# Mutations at the interface of a nanobody and a UPF0102 protein

A valine on a β-strand of the target, the UPF0102 protein CCAX7_44620 from Armatimonadota, was touched by all three complementarity-determining regions (CDRs) of the starting nanobody. All structures and binding effects described here were computed, and none has been tested experimentally.

Target sequence: MEINRKAVGDAGEADTIAYLESHGYRMVDANVRPFHDMRRGEIDLIGWHGEYLVFIEVKTRRARSASSSLTPAEAVNAPKRRQLLALAEAYLSLHQLDDIPCRFDVVEVIRRRDGSAQITIIPNAFTGDDA

Starting nanobody: QVQLVESGGGLVQAGGSLRLSCAASGSLNGLYRMGWYRQAPGKQRELVAAIFGSGSILYADSVKGRFTLSRDNAKNTVYLQMNSLKPEDTAVYYCNVIMPRDYWGQGTQVTVSS

Co-folded model of the target and the binder:
């Protein structure tokens, strides 16, 4: 039995950050809890992309058919969207960034049977200001 | 314009320890990440460790449990304590800051002899 542990699991956050940076993101924060309370949630990743400060939710899933990717609705449901909006607003206030363009992206990480991962960026998965 | 100064590199025998430091100066706005990358001859630059604005720390798997990253916010300085060094850790170590732009130090050589 051969297991490729290099591409699976505990290296996933580092691989995701590297992938985002190779696609023009500049990652500046991770695992952020603006309310200091696990029950109020956390932001998985935060980075710049162009002029936007981007709040990123990472969704890790097991292997699927190669043709499937999440739709925005499948990626983040309404309760999670409300939670992420509140977390983002708190983060912006803490860092005095209230007047900058922001958006919300989802990163899908699909783990395959061979231990590799496919990373897909879903930009603008939802908005808080005009939805 | 941010200036990064690394220090603490050198030659050490396997099993030994080194402590790298990186002091950042200049126009330091909020929302920045500080960390270390390394590059061995003929290899691509790789992340070693990073500390985010939140205080969360990410380590490469190859250094977990042996390296410890810490930050002194008053001095805008990060420290990389490298214990149980192996010949495979031989590389030039680069300090890196991201605030929306990347800033890089000049690099400091770490050589681990067997």

Residues were numbered sequentially along each chain, not by an antibody scheme. The valine, V28, lay in the strand spanning R26 to V32, and the site extended onto helices bearing I17 and E21 or Y91 and H95. Each mutant was built on, and compared with, the best design so far, termed the baseline.

## F52Y

The binder's F52, in CDR2, rested against target I17, V28, D29 and A30. With tyrosine there, the predicted grip on the target was looser. No reliable pose emerged, but the added hydroxyl may have been hard to accommodate on this largely nonpolar patch.

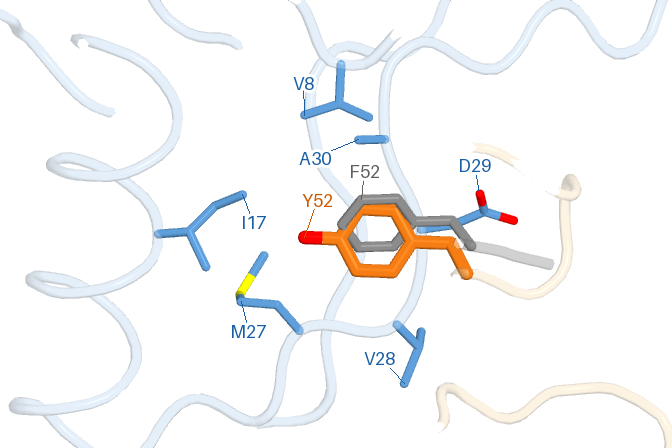
F52Y near target I17 and M27 to A30, with the old side chain gray, the new one orange and target residues blue. These views use one predicted model apiece and draw its polar contacts as dashes; only those that persist from model to model count as bonds in the text.

## L58N

L58, also in CDR2, lay against the target's helical A14 and I17. Modelled in complex, the asparagine mutant seemed a weaker binder. Its placement was uncertain, although a polar amide would plausibly cover these hydrocarbon side chains poorly.

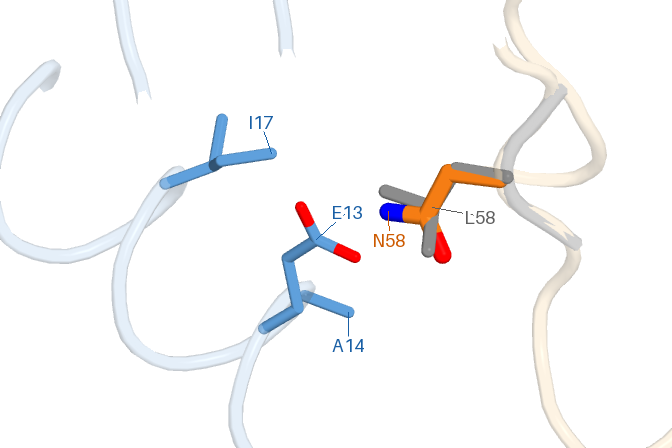
L58N laid onto the baseline pose, near target E13, A14 and I17.

## F52P

Proline replaced the ring that bridged target I17 and the strand. The predicted outcome was a large loss of affinity, with no dependable pose. Proline probably left the patch uncovered and may also have distorted the binder's backbone.

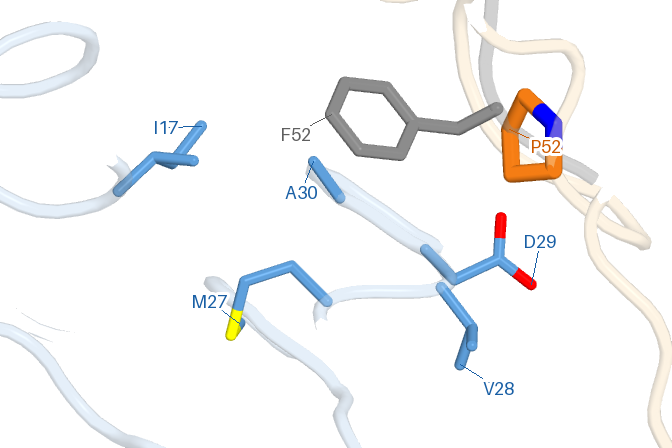
F52P near target I17 and M27 to A30.

## R33V

R33, in CDR1, formed a salt bridge with target E21 and leaned on V28. With valine, predicted engagement faded sharply. The complex could not be modelled confidently, but a short, neutral side chain could not have preserved the ion pair.

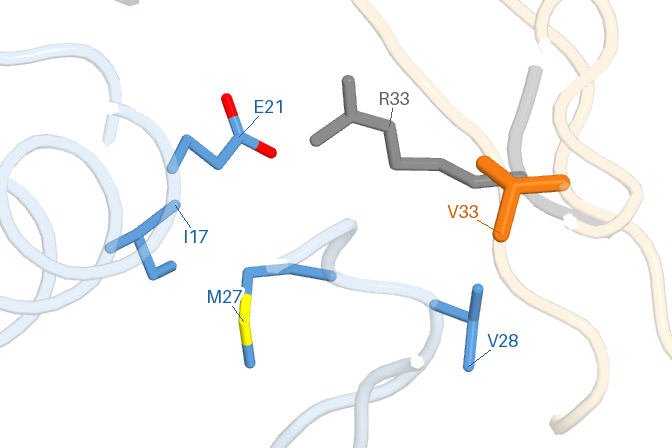
R33V near target I17, E21, M27 and V28.

## F52N

Asparagine took the place of the phenyl ring over target I17 and V28 to A30. Computed affinity stood below the baseline's, and the pose was again unresolved. Together, the three substitutions suggested a need for a large, wholly nonpolar side chain.

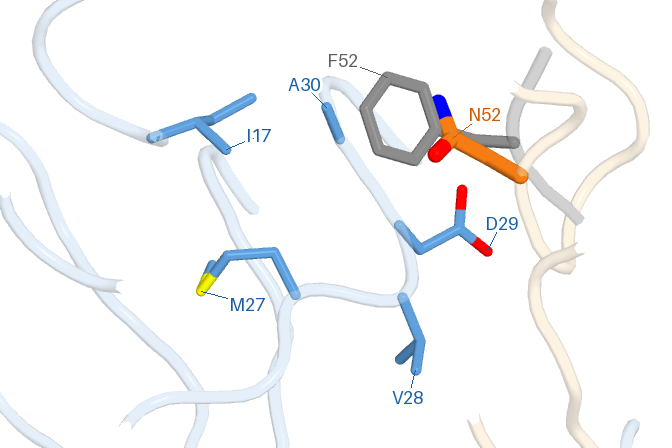
F52N near target I17 and M27 to A30.

## L31A

The binder's L31, in CDR1, nestled among target L53, Y91, H95 and L97. After truncation to alanine, predicted binding was essentially unchanged. A31 made no persistent contact and the pose shifted: binder Y32 met target V28 and D29, and R33 met R26, while R33 and F52 left V28. The new contacts may have offset the losses, but the baseline was retained.

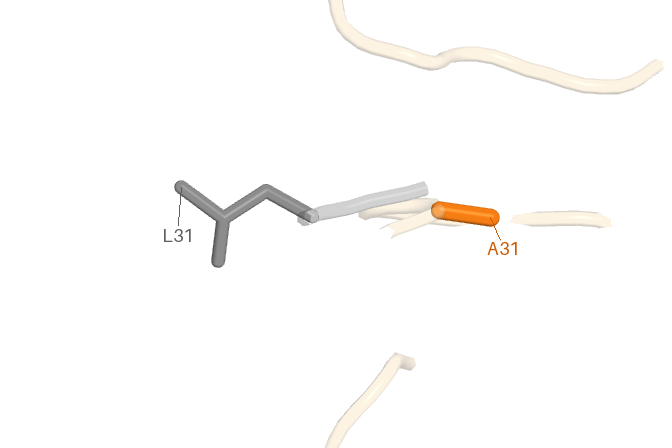
L31A, with the old binder laid onto the new pose and no target residue close enough to draw.

## R33A

Alanine removed both the charge that paired with target E21 and the stem that touched V28. The predicted grip was looser. No trustworthy pose was obtained, though the result was consistent with a need for the salt bridge.

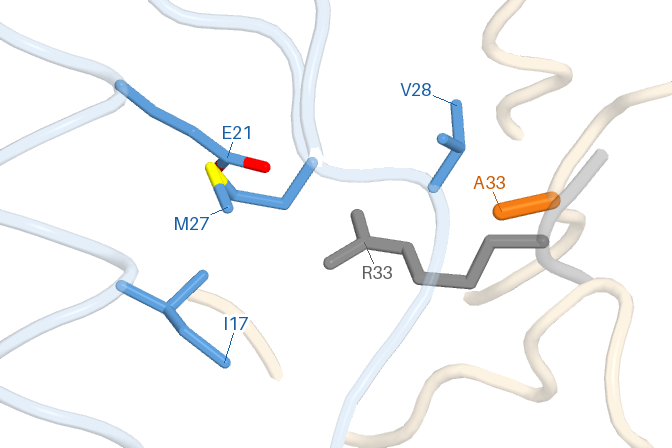
R33A near target I17, E21, M27 and V28.

## R33I

Isoleucine put a branched hydrocarbon in place of the arginine facing target E21 and V28. In the model, this mutant appeared a much weaker binder, and it lacked a credible pose. Nonpolar bulk was apparently no substitute for charge and reach.

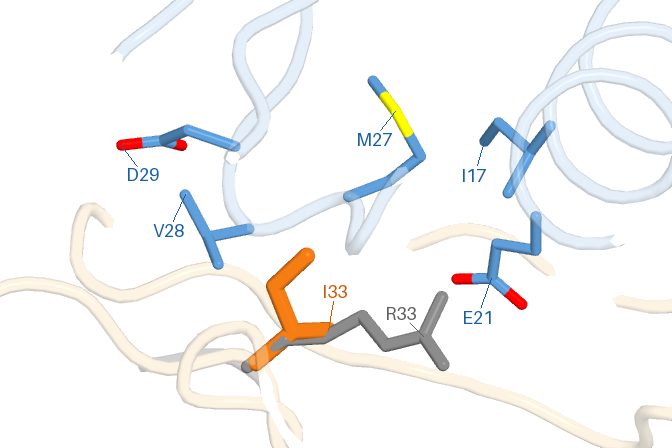
R33I laid onto the baseline pose, near target I17, E21 and M27 to D29.

## G53N

The binder's G53, in CDR2, only grazed target V28 and D29. With asparagine, the predicted outcome was a large gain of affinity. N53 formed a backbone-to-backbone hydrogen bond with V28, and both hydrogen-bonded to and packed against D29. The pose shifted, bringing L31 onto V28 as well. CDR2 had probably become better anchored to the strand's available polar groups, and this mutant became the baseline.

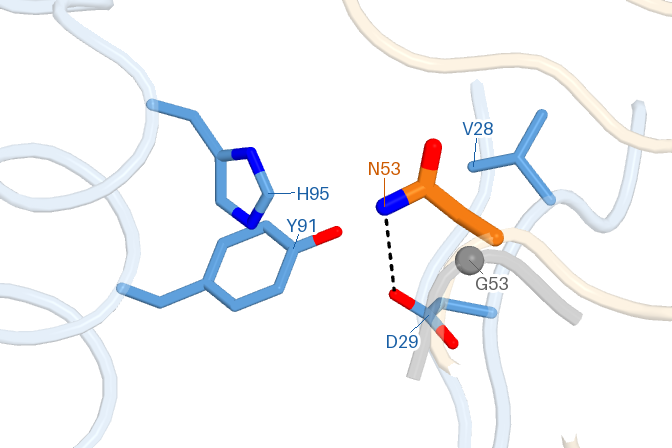
G53N near target V28, D29, Y91 and H95.

## D102N

In the new baseline, D102 of CDR3 formed a salt bridge with target R26. With the neutral amide, predicted engagement remained about steady. N102 scarcely reached R26, suggesting that this ion pair contributed little, and the mutation was not kept.

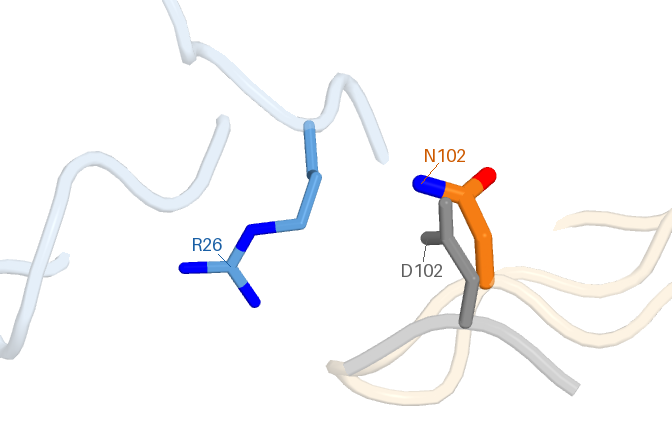
D102N near target R26.

## L58I

Isoleucine replaced the leucine lying on target A14 and I17. Computed affinity stood roughly level with the baseline's. I58 touched E13 and I17, while binder S56 gained contact with A30 and D102 lost its salt bridge. Given the asparagine result, nonpolar character seemed to matter more here than exact shape. Leucine was retained.

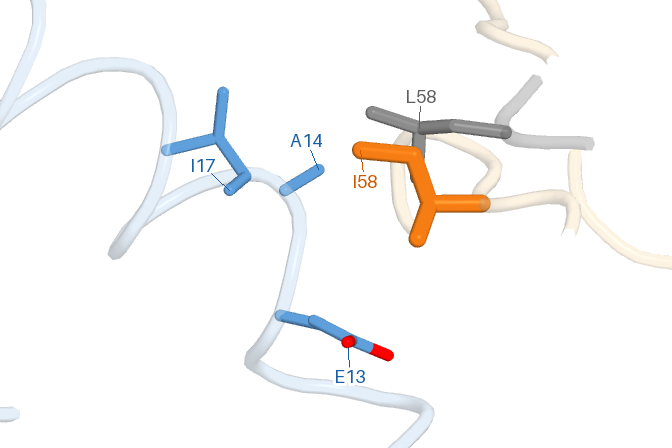
L58I near target E13, A14 and I17.

## I98N

I98, in CDR3, now packed against target R26. After mutation to asparagine, predicted binding was greatly reduced. N98 still touched R26 and even added a hydrogen bond to the M27 backbone, so the contacts alone did not explain the loss. Burying an amide may have cost more than that bond returned.

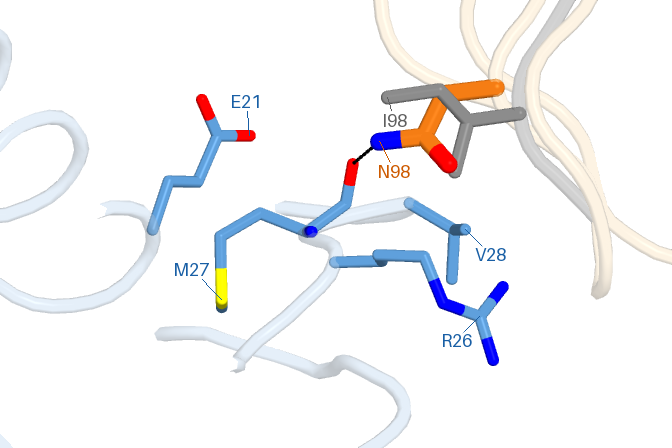
I98N near target E21 and R26 to V28.

## R33N

In this baseline, R33 paired with target E21 and hydrogen-bonded to the M27 backbone. With asparagine, the predicted grip was far looser. N33 kept the bond to M27 and touched V28, but the salt bridge was gone. All four replacements lacked positive charge, pointing to the E21 pairing as the likely requirement.

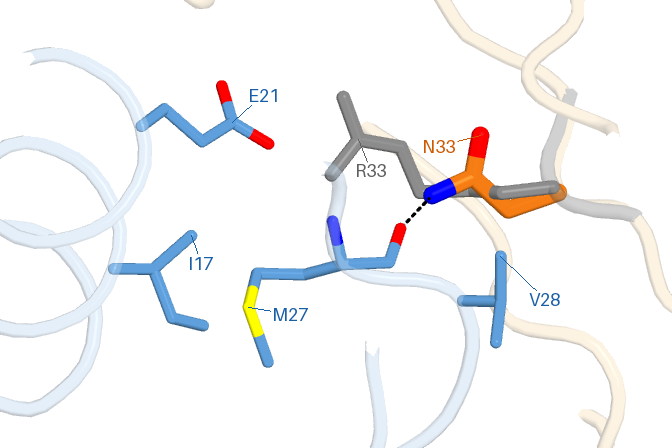
R33N near target I17, E21, M27 and V28.

## L31H

L31 now contacted target V28 in addition to L53, Y91, H95 and L97. The modelled histidine mutant seemed a far weaker binder. H31 found no stable contact, and the pose moved. Binder P100 gained a backbone hydrogen bond to W48 and contact with L97, but CDR2 lost the F52 contact with A30, the N53 backbone bond to V28 and an S54 bond to D29.

Alanine had also vacated this patch without a predicted penalty, though on the earlier baseline. The damage therefore probably came from the larger, polar ring displacing CDR2.

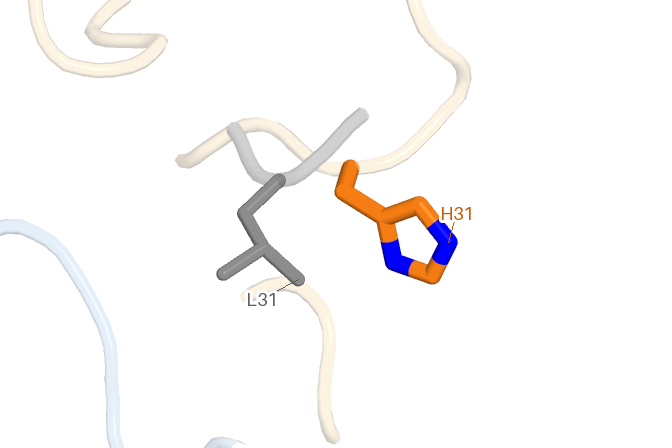
L31H, with the old binder laid onto the new pose and no target residue close enough to draw.

## P100R

The binder's P100, in CDR3, rested on target W48. With arginine, the predicted outcome was a gain of affinity. R100 kept that contact and restored a backbone hydrogen bond to R26 seen in the starting design. Elsewhere, binder S56 met A30 and D61 met A11, while S54 lost its bond to the A30 backbone. No new salt bridge appeared, so a less constrained backbone may have mattered more than charge. This mutant became the baseline.

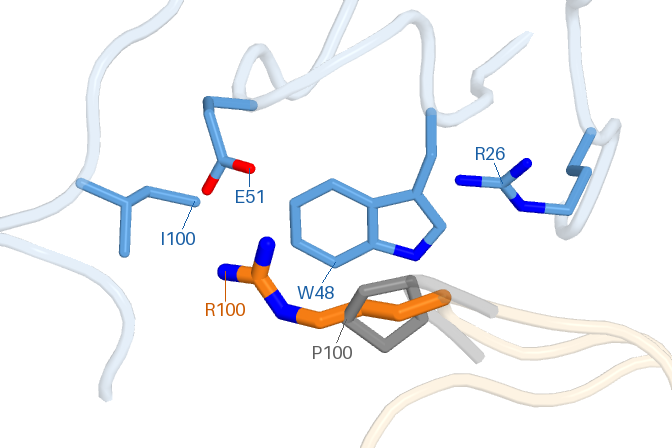
P100R near target R26, W48, E51 and I100.

## G55Y

G55, in CDR2, had no lasting contact with the target. With tyrosine, predicted engagement held about steady. The ring likewise found no partner, presumably remaining in solvent, and binder S56 lost contact with A30. Glycine was kept.

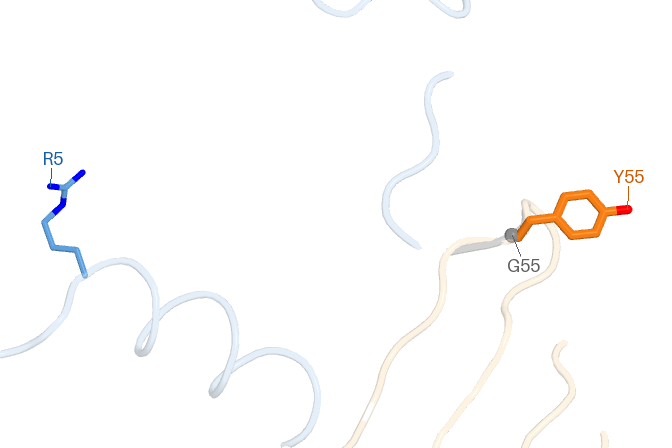
G55Y near target R5.

## Y59D

Y59, in CDR2, only brushed target A14. With aspartate, computed affinity stood about level with the baseline's. D59 made no consistent contact, as befitted a peripheral position. An N53 hydrogen bond to D29 and the D61 contact with A11 also lapsed, suggesting that neither was decisive alone. The mutation was not adopted.

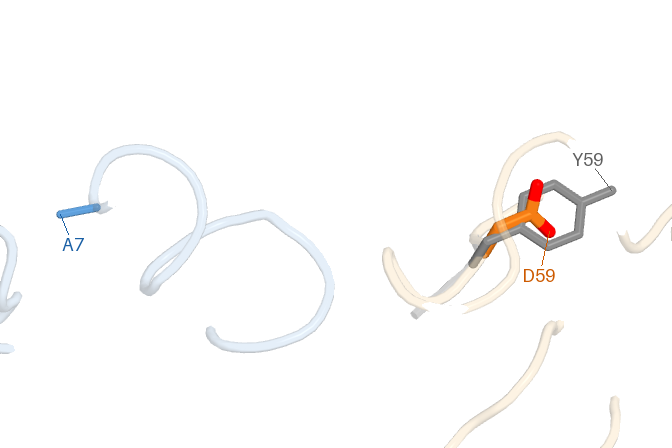
Y59D near target A7.

## The resulting design

The best design carried G53N and P100R. Its interface was modelled with confidence, and its predicted binding far exceeded that of the starting nanobody.

Final nanobody: QVQLVESGGGLVQAGGSLRLSCAASGSLNGLYRMGWYRQAPGKQRELVAAIFNSGSILYADSVKGRFTLSRDNAKNTVYLQMNSLKPEDTAVYYCNVIMRRDYWGQGTQVTVSS

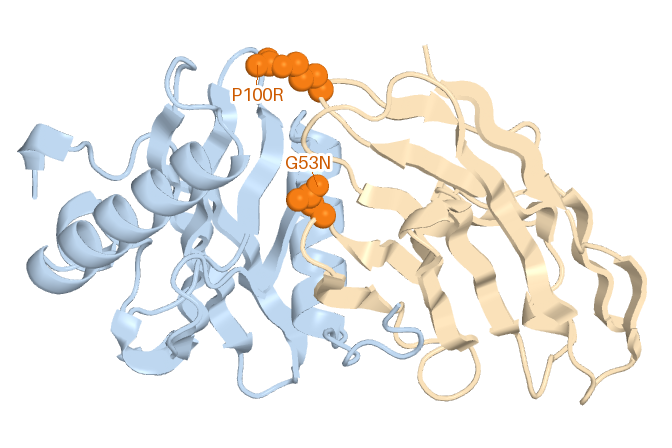
The final complex, with the target pale blue, the binder pale orange and the mutated side chains as orange spheres.

## What the target wanted from a binder

The predictions favored a binder that hydrogen-bonded along the target's R26 to A30 strand and covered the neighbouring nonpolar surfaces. Binder N53 and S54 held V28 and D29, while R100 bonded to R26 through its backbone and lay on W48. Position 33 called for arginine, whose long, positively charged side chain reached E21. Nonpolar residues were preferred around these anchors: phenylalanine at 52 over I17 and the strand, leucine or isoleucine at 58 against the helix, and isoleucine at 98 beside R26. Leucine at 31 suited the patch around Y91, although alanine was tolerated in the starting design.

The predictions argued against neutral residues at 33, asparagine at 52, 58 or 98, tyrosine or proline at 52, and histidine at 31. The substitutions tried at 55, 59 and 102 made little computed difference.